# Nanobody substitutions against a bacterial HIT domain-containing protein

The target is a bacterial HIT domain-containing protein.

Target sequence: MTRAADCPLCESDGGVVVWRNAALRVVLPDEPDYPGFCRVIWEDHVAELSDLDAPSRGQLFDAIVVVERVLRAHLACDKVNVASLGNMVAHQHWHVIPRFRDDAHFPQSVWSARQREVAPDVLTARRARAATVGIALRDALDNAFAPRP

Starting nanobody: QVQLQESGGGLVQPGGSLRLSCAASGFTLGYYTMSWVRQAPGEGREWVSYIPAEAGNTYYADSVKGRFTIARDNVKNTLYLLMDSLKSDDTAVYYCARSKELLGPGVRLSTLGVWGQGTQVTVSS

All structures here are predicted, and the binding outcomes are computed from them rather than measured.

## Step 1: Tyr31Leu + Gly106Ser

In the binder's CDR1, Tyr31 hydrogen-bonds to the backbone of target Asp6 and lies against Pro8, Met88 and Val89. Gly106, in CDR3, only grazes target Glu31. With leucine and serine in their places, computed binding goes down, so the starting design stays.

Ser106 adds hydrogen bonds to target Glu31 and Asp33, but Leu31 gives up Asp6 and Val89, and binder Glu54 loses its bond to target His93. The losses may outweigh the gains, though the two substitutions cannot be judged separately.

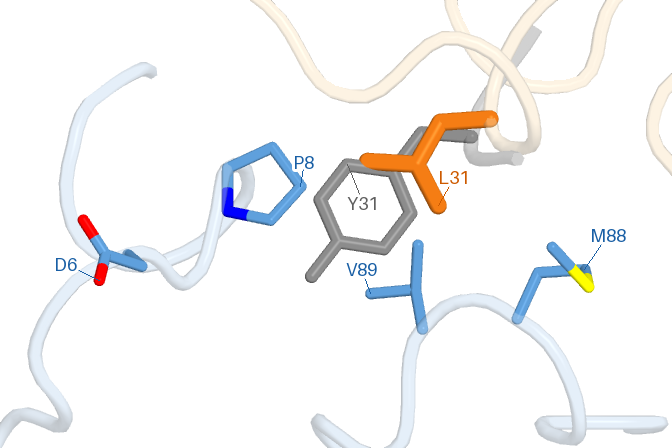
Tyr31Leu, with the old side chain gray, the new one orange, and target Asp6, Pro8, Met88 and Val89 blue. Only one of the repeated predictions is pictured each time, with dashes for its possible hydrogen bonds; the text follows the consensus of the predictions, so the two can differ.

## Step 2: Gly56Met

Gly56 in CDR2 has only a glancing contact with target Trp111. Methionine leaves predicted binding essentially unchanged and is not kept. It reaches target Met88, while binder Leu102 loses touch with target Leu9, which may amount to an even trade.

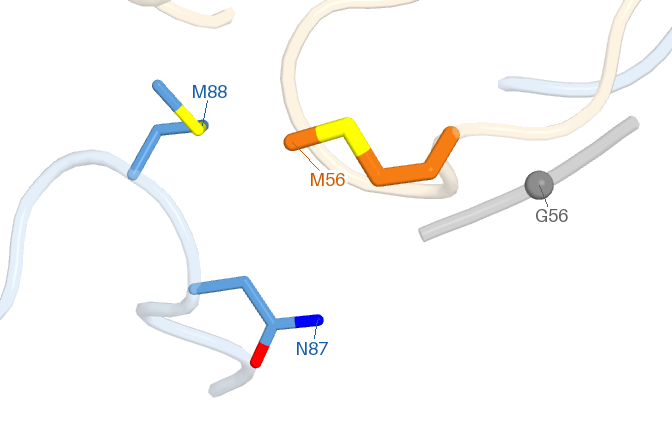
Gly56Met near target Asn87 and Met88, with the old binder superimposed on the new pose.

## Step 3: Tyr50Phe + Glu54Asp + Leu103Asp

In CDR2, Tyr50 hydrogen-bonds to the backbone of target Ser112, and Glu54 to target His93 and His95. Leu103 in CDR3 rests on target Val89 and His93. The calculation strongly disfavors the triple substitution, and it is dropped.

No reliable pose emerges, so there are no new contacts to read. Removing a hydroxyl, shortening an acid and putting charge in a leucine's place could each contribute.

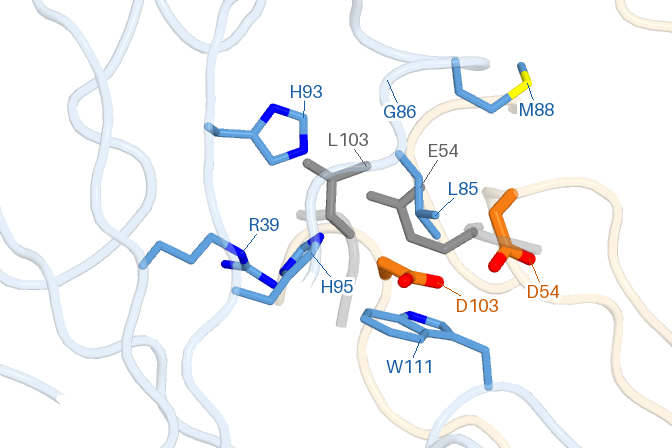
Leu103Asp and Glu54Asp, overlaid on the earlier pose, with target residues including Arg39, His93, His95 and Trp111.

## Step 4: Tyr31Trp + Ala55Ile + Gly104Gln

Tyr31 spans target Asp6, Pro8, Met88 and Val89. The other two residues do little: Ala55 in CDR2 brushes target Leu85, Ser109 and Trp111, and Gly104 in CDR3 skims Glu31, Arg39 and Trp111. This combination is expected to enhance affinity and becomes the best design so far.

Trp31 covers target Asp6, Pro8 and Val89, Ile55 meets Trp111, and Gln104 leans on Glu31 while bonding to the Asp30 backbone. Filling underused space probably helps, but this step cannot apportion the credit.

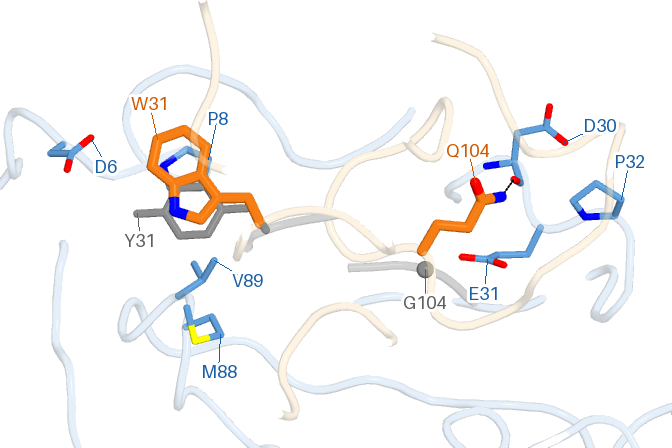
Tyr31Trp and Gly104Gln, with target residues including Asp6, Pro8, Asp30, Glu31 and Val89.

## Step 5: Gly106Thr

The binder's Gly106 sits just within reach of target Glu31 and Val110. With threonine there, computed binding goes up, and the substitution is carried forward.

Thr106 hydrogen-bonds to target Glu31 and contacts Tyr34 and His105, while binder Glu54 gains a bond to the backbone of target Gly86. A small side chain offering both a hydroxyl and a methyl seems well matched to this partly acidic, partly aromatic surface.

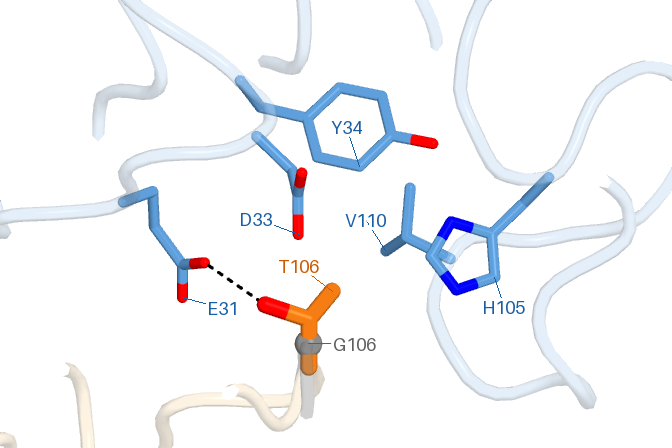
Gly106Thr among target Glu31, Asp33, Tyr34, His105 and Val110.

## Step 6: Arg108Leu

Arg108 in CDR3 forms salt bridges with target Asp33 and Glu117, but also lies close to target Arg114 and Arg127. The calculation is about indifferent to leucine, so arginine remains.

Leu108 simply rests against target Arg114. Losing the salt bridges may cost little because the repulsion from neighboring positive charges disappears with them.

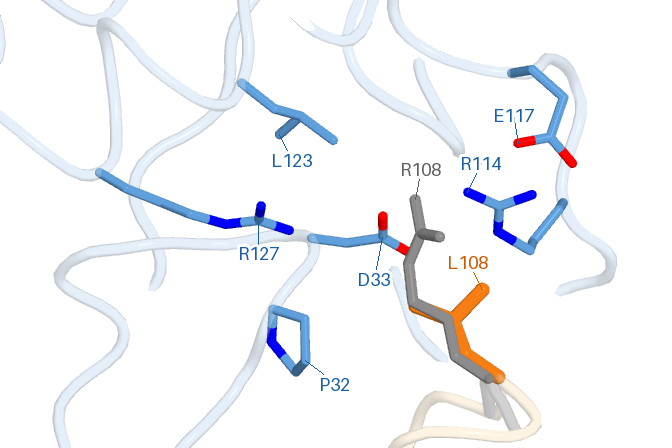
Arg108Leu, with target residues including Asp33, Arg114, Glu117 and Arg127.

## Step 7: Leu103Tyr

Leu103 nestles among target Leu9, Arg39, Val89 and His93, with its backbone bonded to Arg39. Predicted binding is weaker with tyrosine, and leucine stays.

The ring contacts target Val89, His93, His95 and Trp111, and bonds to the Val89 backbone. Meanwhile, binder Glu54 loses its hydrogen bonds to both histidines, and binder Tyr59 its bond to Trp111. The larger residue appears to make contacts at its neighbors' expense.

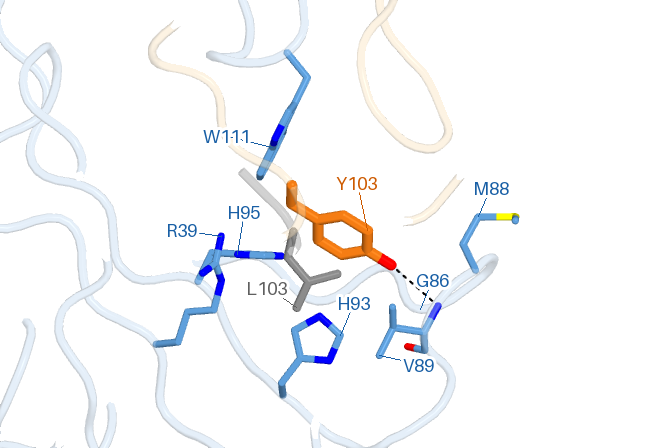
Leu103Tyr, with target residues including Val89, His93, His95 and Trp111.

## Step 8: Pro52Ile + Glu101Ile + Leu103Trp

Pro52 in CDR2 touches target Trp111, Glu101 in CDR3 touches target Asp30, and Leu103 occupies its site by Val89 and His93. Computed binding drops sharply when all three change, and none of the substitutions is retained.

Ile52 keeps the Trp111 contact, Ile101 shifts to target Pro29 and Glu31, and Trp103 extends to target His95. Binder Glu54 again loses its histidine bonds. That suggests crowding at position 103, although the other substitutions may share the blame.

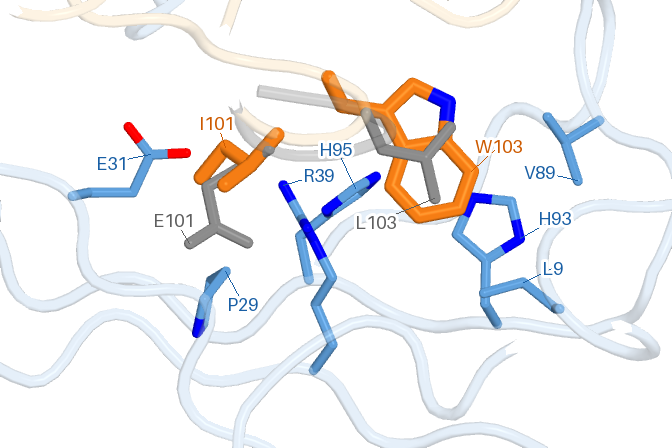
Leu103Trp and Glu101Ile, with target residues including Pro29, Glu31, His93 and His95.

## Step 9: Gly30Asp + Tyr59Arg + Leu102Asp

Gly30 in CDR1 hardly reaches target Met88. Tyr59 in CDR2 lies along target Trp111, Ser112 and Ala113, and Leu102 in CDR3 covers target Pro8 and Leu9. These substitutions are expected to reduce affinity greatly and are set aside.

The variant cannot be placed on the target with confidence. Introducing charge where leucine and tyrosine supplied nonpolar packing is a plausible cause, but no single culprit can be named.

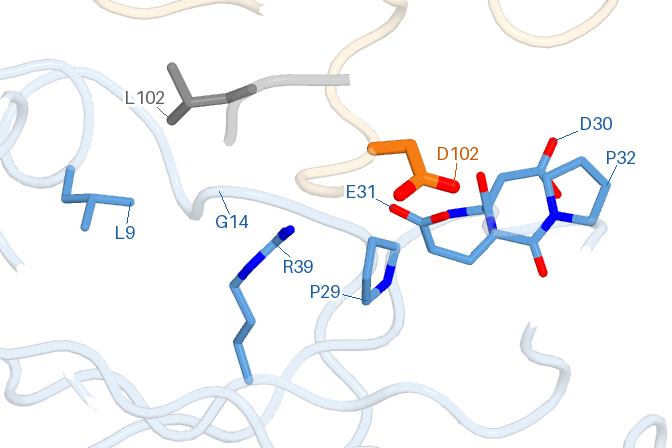
Leu102Asp, overlaid on the earlier pose, with target residues including Leu9, Asp30, Glu31 and Arg39.

## Step 10: Ile55Tyr + Leu102Phe + Leu103His

Three aliphatic binder residues become rings: Ile55 on target Trp111, Leu102 on Pro8 and Leu9, and Leu103 beside Val89 and His93. The variant is disfavored by the calculation, leaving the best design so far unchanged.

Tyr55 moves to target Leu85, Phe102 takes over the contacts Leu103 had, and His103 bonds to target Trp111. Binder Glu54 loses its hold on target Leu85, His93 and His95, so the rings probably fit only by rearranging the site.

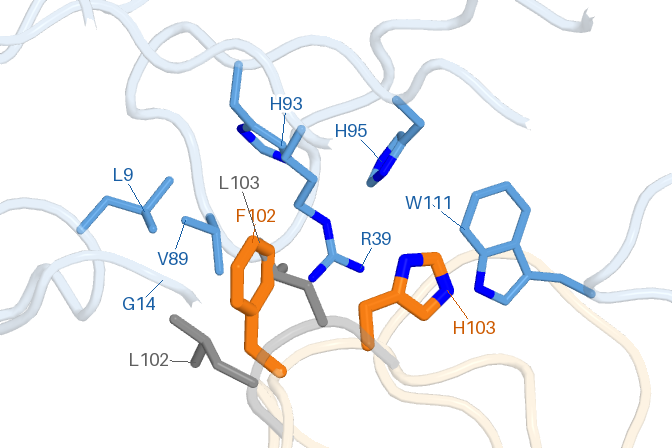
Leu102Phe and Leu103His, with target residues including Leu9, Arg39, His93 and Trp111.

## Step 11: Pro105Arg

Pro105 in CDR3 sits on a hydrophobic patch made by target Phe37, Val110 and Trp111. Arginine makes predicted binding weaker and is not adopted.

Arg105 retains Phe37 and Trp111 and bonds through its backbone to target Glu31, but leaves Val110. The bonds from binder Glu54 to the target histidines vanish too. A long, charged side chain likely suits this patch poorly.

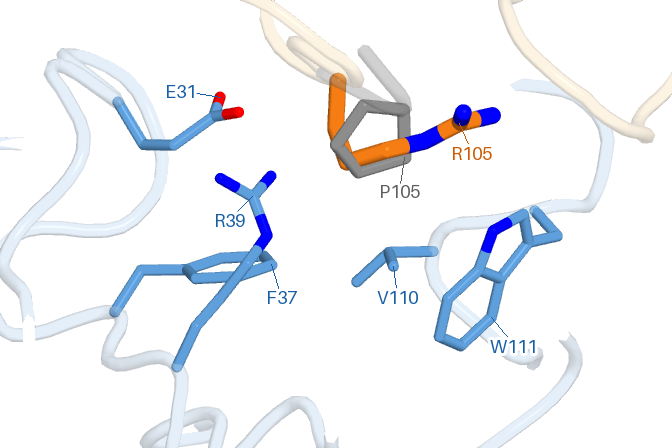
Pro105Arg among target Glu31, Phe37, Arg39, Val110 and Trp111.

## Step 12: Trp31Tyr

Here Trp31, which lies over target Asp6, Pro8 and Val89, returns to the starting residue. Computed binding goes down, so tryptophan is kept.

Tyr31 recovers its bond to the target Asp6 backbone and its Met88 contact, so the contacts alone do not explain the result. The broader indole may cover the surface better. This reversal does isolate a benefit from one of the substitutions in step 4.

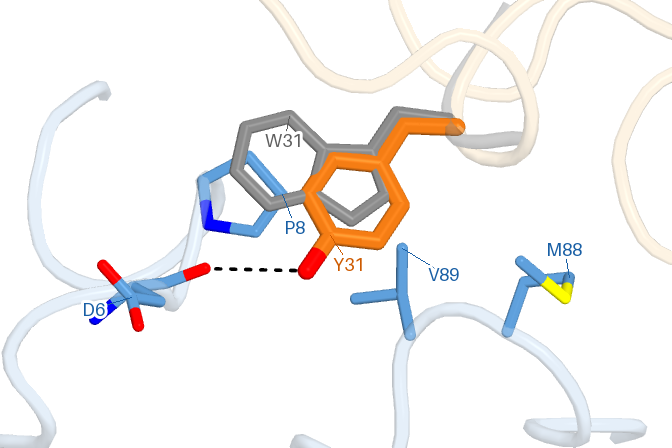
Trp31Tyr beside target Asp6, Pro8, Met88 and Val89.

## Step 13: Pro52Leu + Pro105Ile

Both binder prolines touch target Trp111, and Pro105 also meets Phe37 and Val110. Predicted binding is stronger with the pair replaced, making this the best design so far.

Leu52 stays on Trp111. Ile105 holds the whole patch, adds target Tyr34 and Glu31, and bonds to Glu31 through its backbone, as binder Thr106 now does too. Isoleucine offers nonpolar bulk and a backbone NH that proline lacks, which may explain the gain, though Leu52 could also contribute.

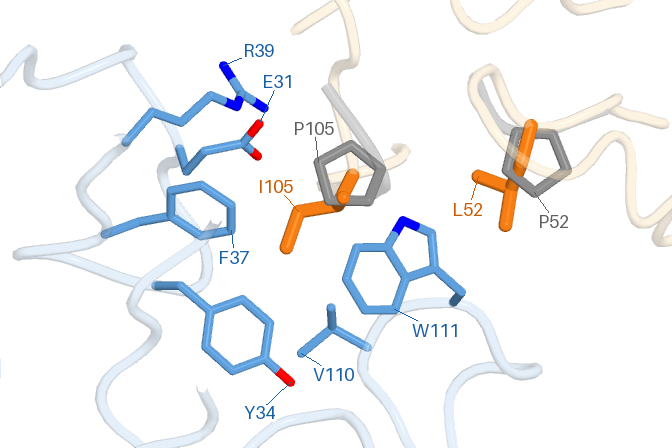
Pro105Ile and Pro52Leu, with target residues including Glu31, Tyr34, Phe37, Val110 and Trp111.

## Step 14: Ile55Tyr + Glu101Pro + Arg108Tyr

Ile55 now contacts target Leu85 and Trp111, Glu101 bonds to the backbone of target Asp30, and Arg108 pairs with target Asp33 and Glu117. Heavily disfavored by the calculation, this combination goes no further.

Tyr55 keeps the same partners, and Tyr108 trades the salt bridges for a hydrogen bond to Asp33 and packing against target Pro32 and Asp33. Pro101 almost leaves the target, just brushing Pro29. Since leucine is tolerated at 108, the lost bond and constrained backbone at 101 are reasonable suspects, though untested alone.

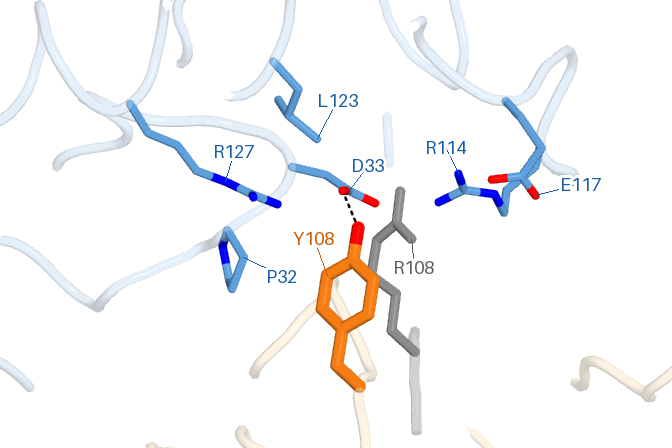
Arg108Tyr, with target residues including Pro32, Asp33, Arg114 and Glu117.

## Step 15: Leu102Trp + Thr106Tyr + Arg108Gln

Within CDR3, Leu102 covers target Pro8 and Leu9, Thr106 bonds to target Glu31 and Asp33, and Arg108 makes its salt bridges. Predicted binding is far weaker after these substitutions, and they are discarded.

Trp102 abandons its predecessor's partners for target Gly14. Tyr106 keeps the backbone bond to Glu31 but loses threonine's side-chain bonds, and Gln108 finds no lasting partner. The two large rings probably fit badly where smaller residues sat closely.

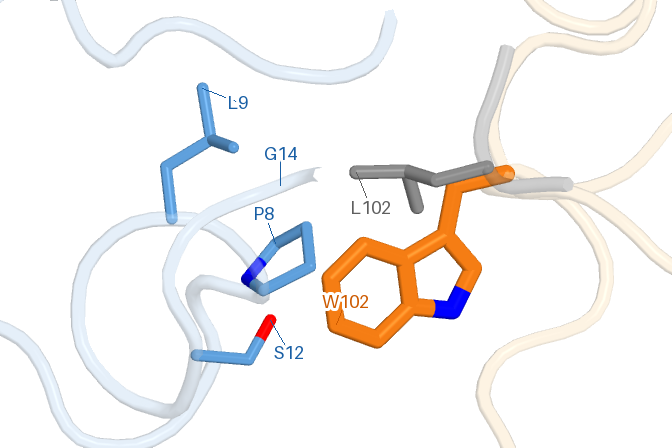
Leu102Trp near target Pro8, Leu9, Ser12 and Gly14.

## The final design

The best design overall comes from step 13 and carries Tyr31Trp + Pro52Leu + Ala55Ile + Gly104Gln + Pro105Ile + Gly106Thr. Its predicted binding is far stronger than that of the starting nanobody, and its interface is modelled with confidence.

Final sequence: QVQLQESGGGLVQPGGSLRLSCAASGFTLGWYTMSWVRQAPGEGREWVSYILAEIGNTYYADSVKGRFTIARDNVKNTLYLLMDSLKSDDTAVYYCARSKELLQITVRLSTLGVWGQGTQVTVSS

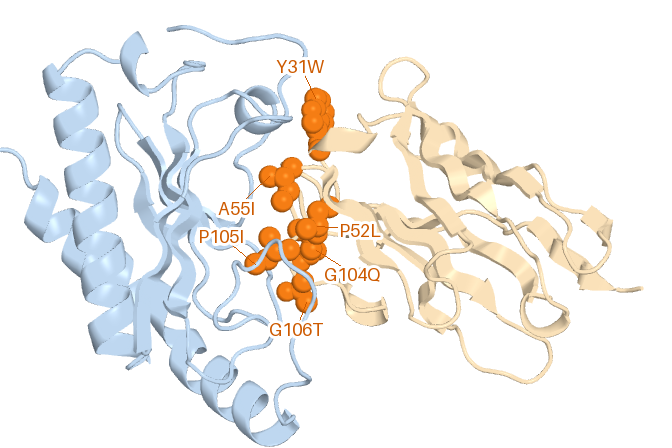
The final complex, with the target pale blue, the binder pale orange, and side chains that differ from the start as orange spheres.

## What this target wants from a binder

The predictions favor a CDR3 with moderately sized aliphatic residues: Leu102 on target Pro8 and Leu9, Leu103 against Arg39, Val89 and His93, and Ile105 on Tyr34, Phe37, Val110 and Trp111. Alongside them, the binder's polar Glu101, Gln104 and Thr106 hydrogen-bond to the target loop from Asp30 to Asp33. The salt bridges of binder Arg108 appear dispensable.

In CDR1, tryptophan is preferred at position 31. In CDR2, the favored design gathers Leu52, Ile55 and Tyr59 around target Trp111, while Glu54 bonds to target His93, a link missing from several disfavored variants. Of the retained substitutions, only Trp31 and Thr106 have support from single changes.

The calculations argue against rings at binder position 103 and arginine at 105. Less directly, since these come only in combinations, they disfavor rings at 102 and aspartate at 102 or 103. Added bulk tends to be favored where it fills open space and preserves the neighboring hydrogen bonds.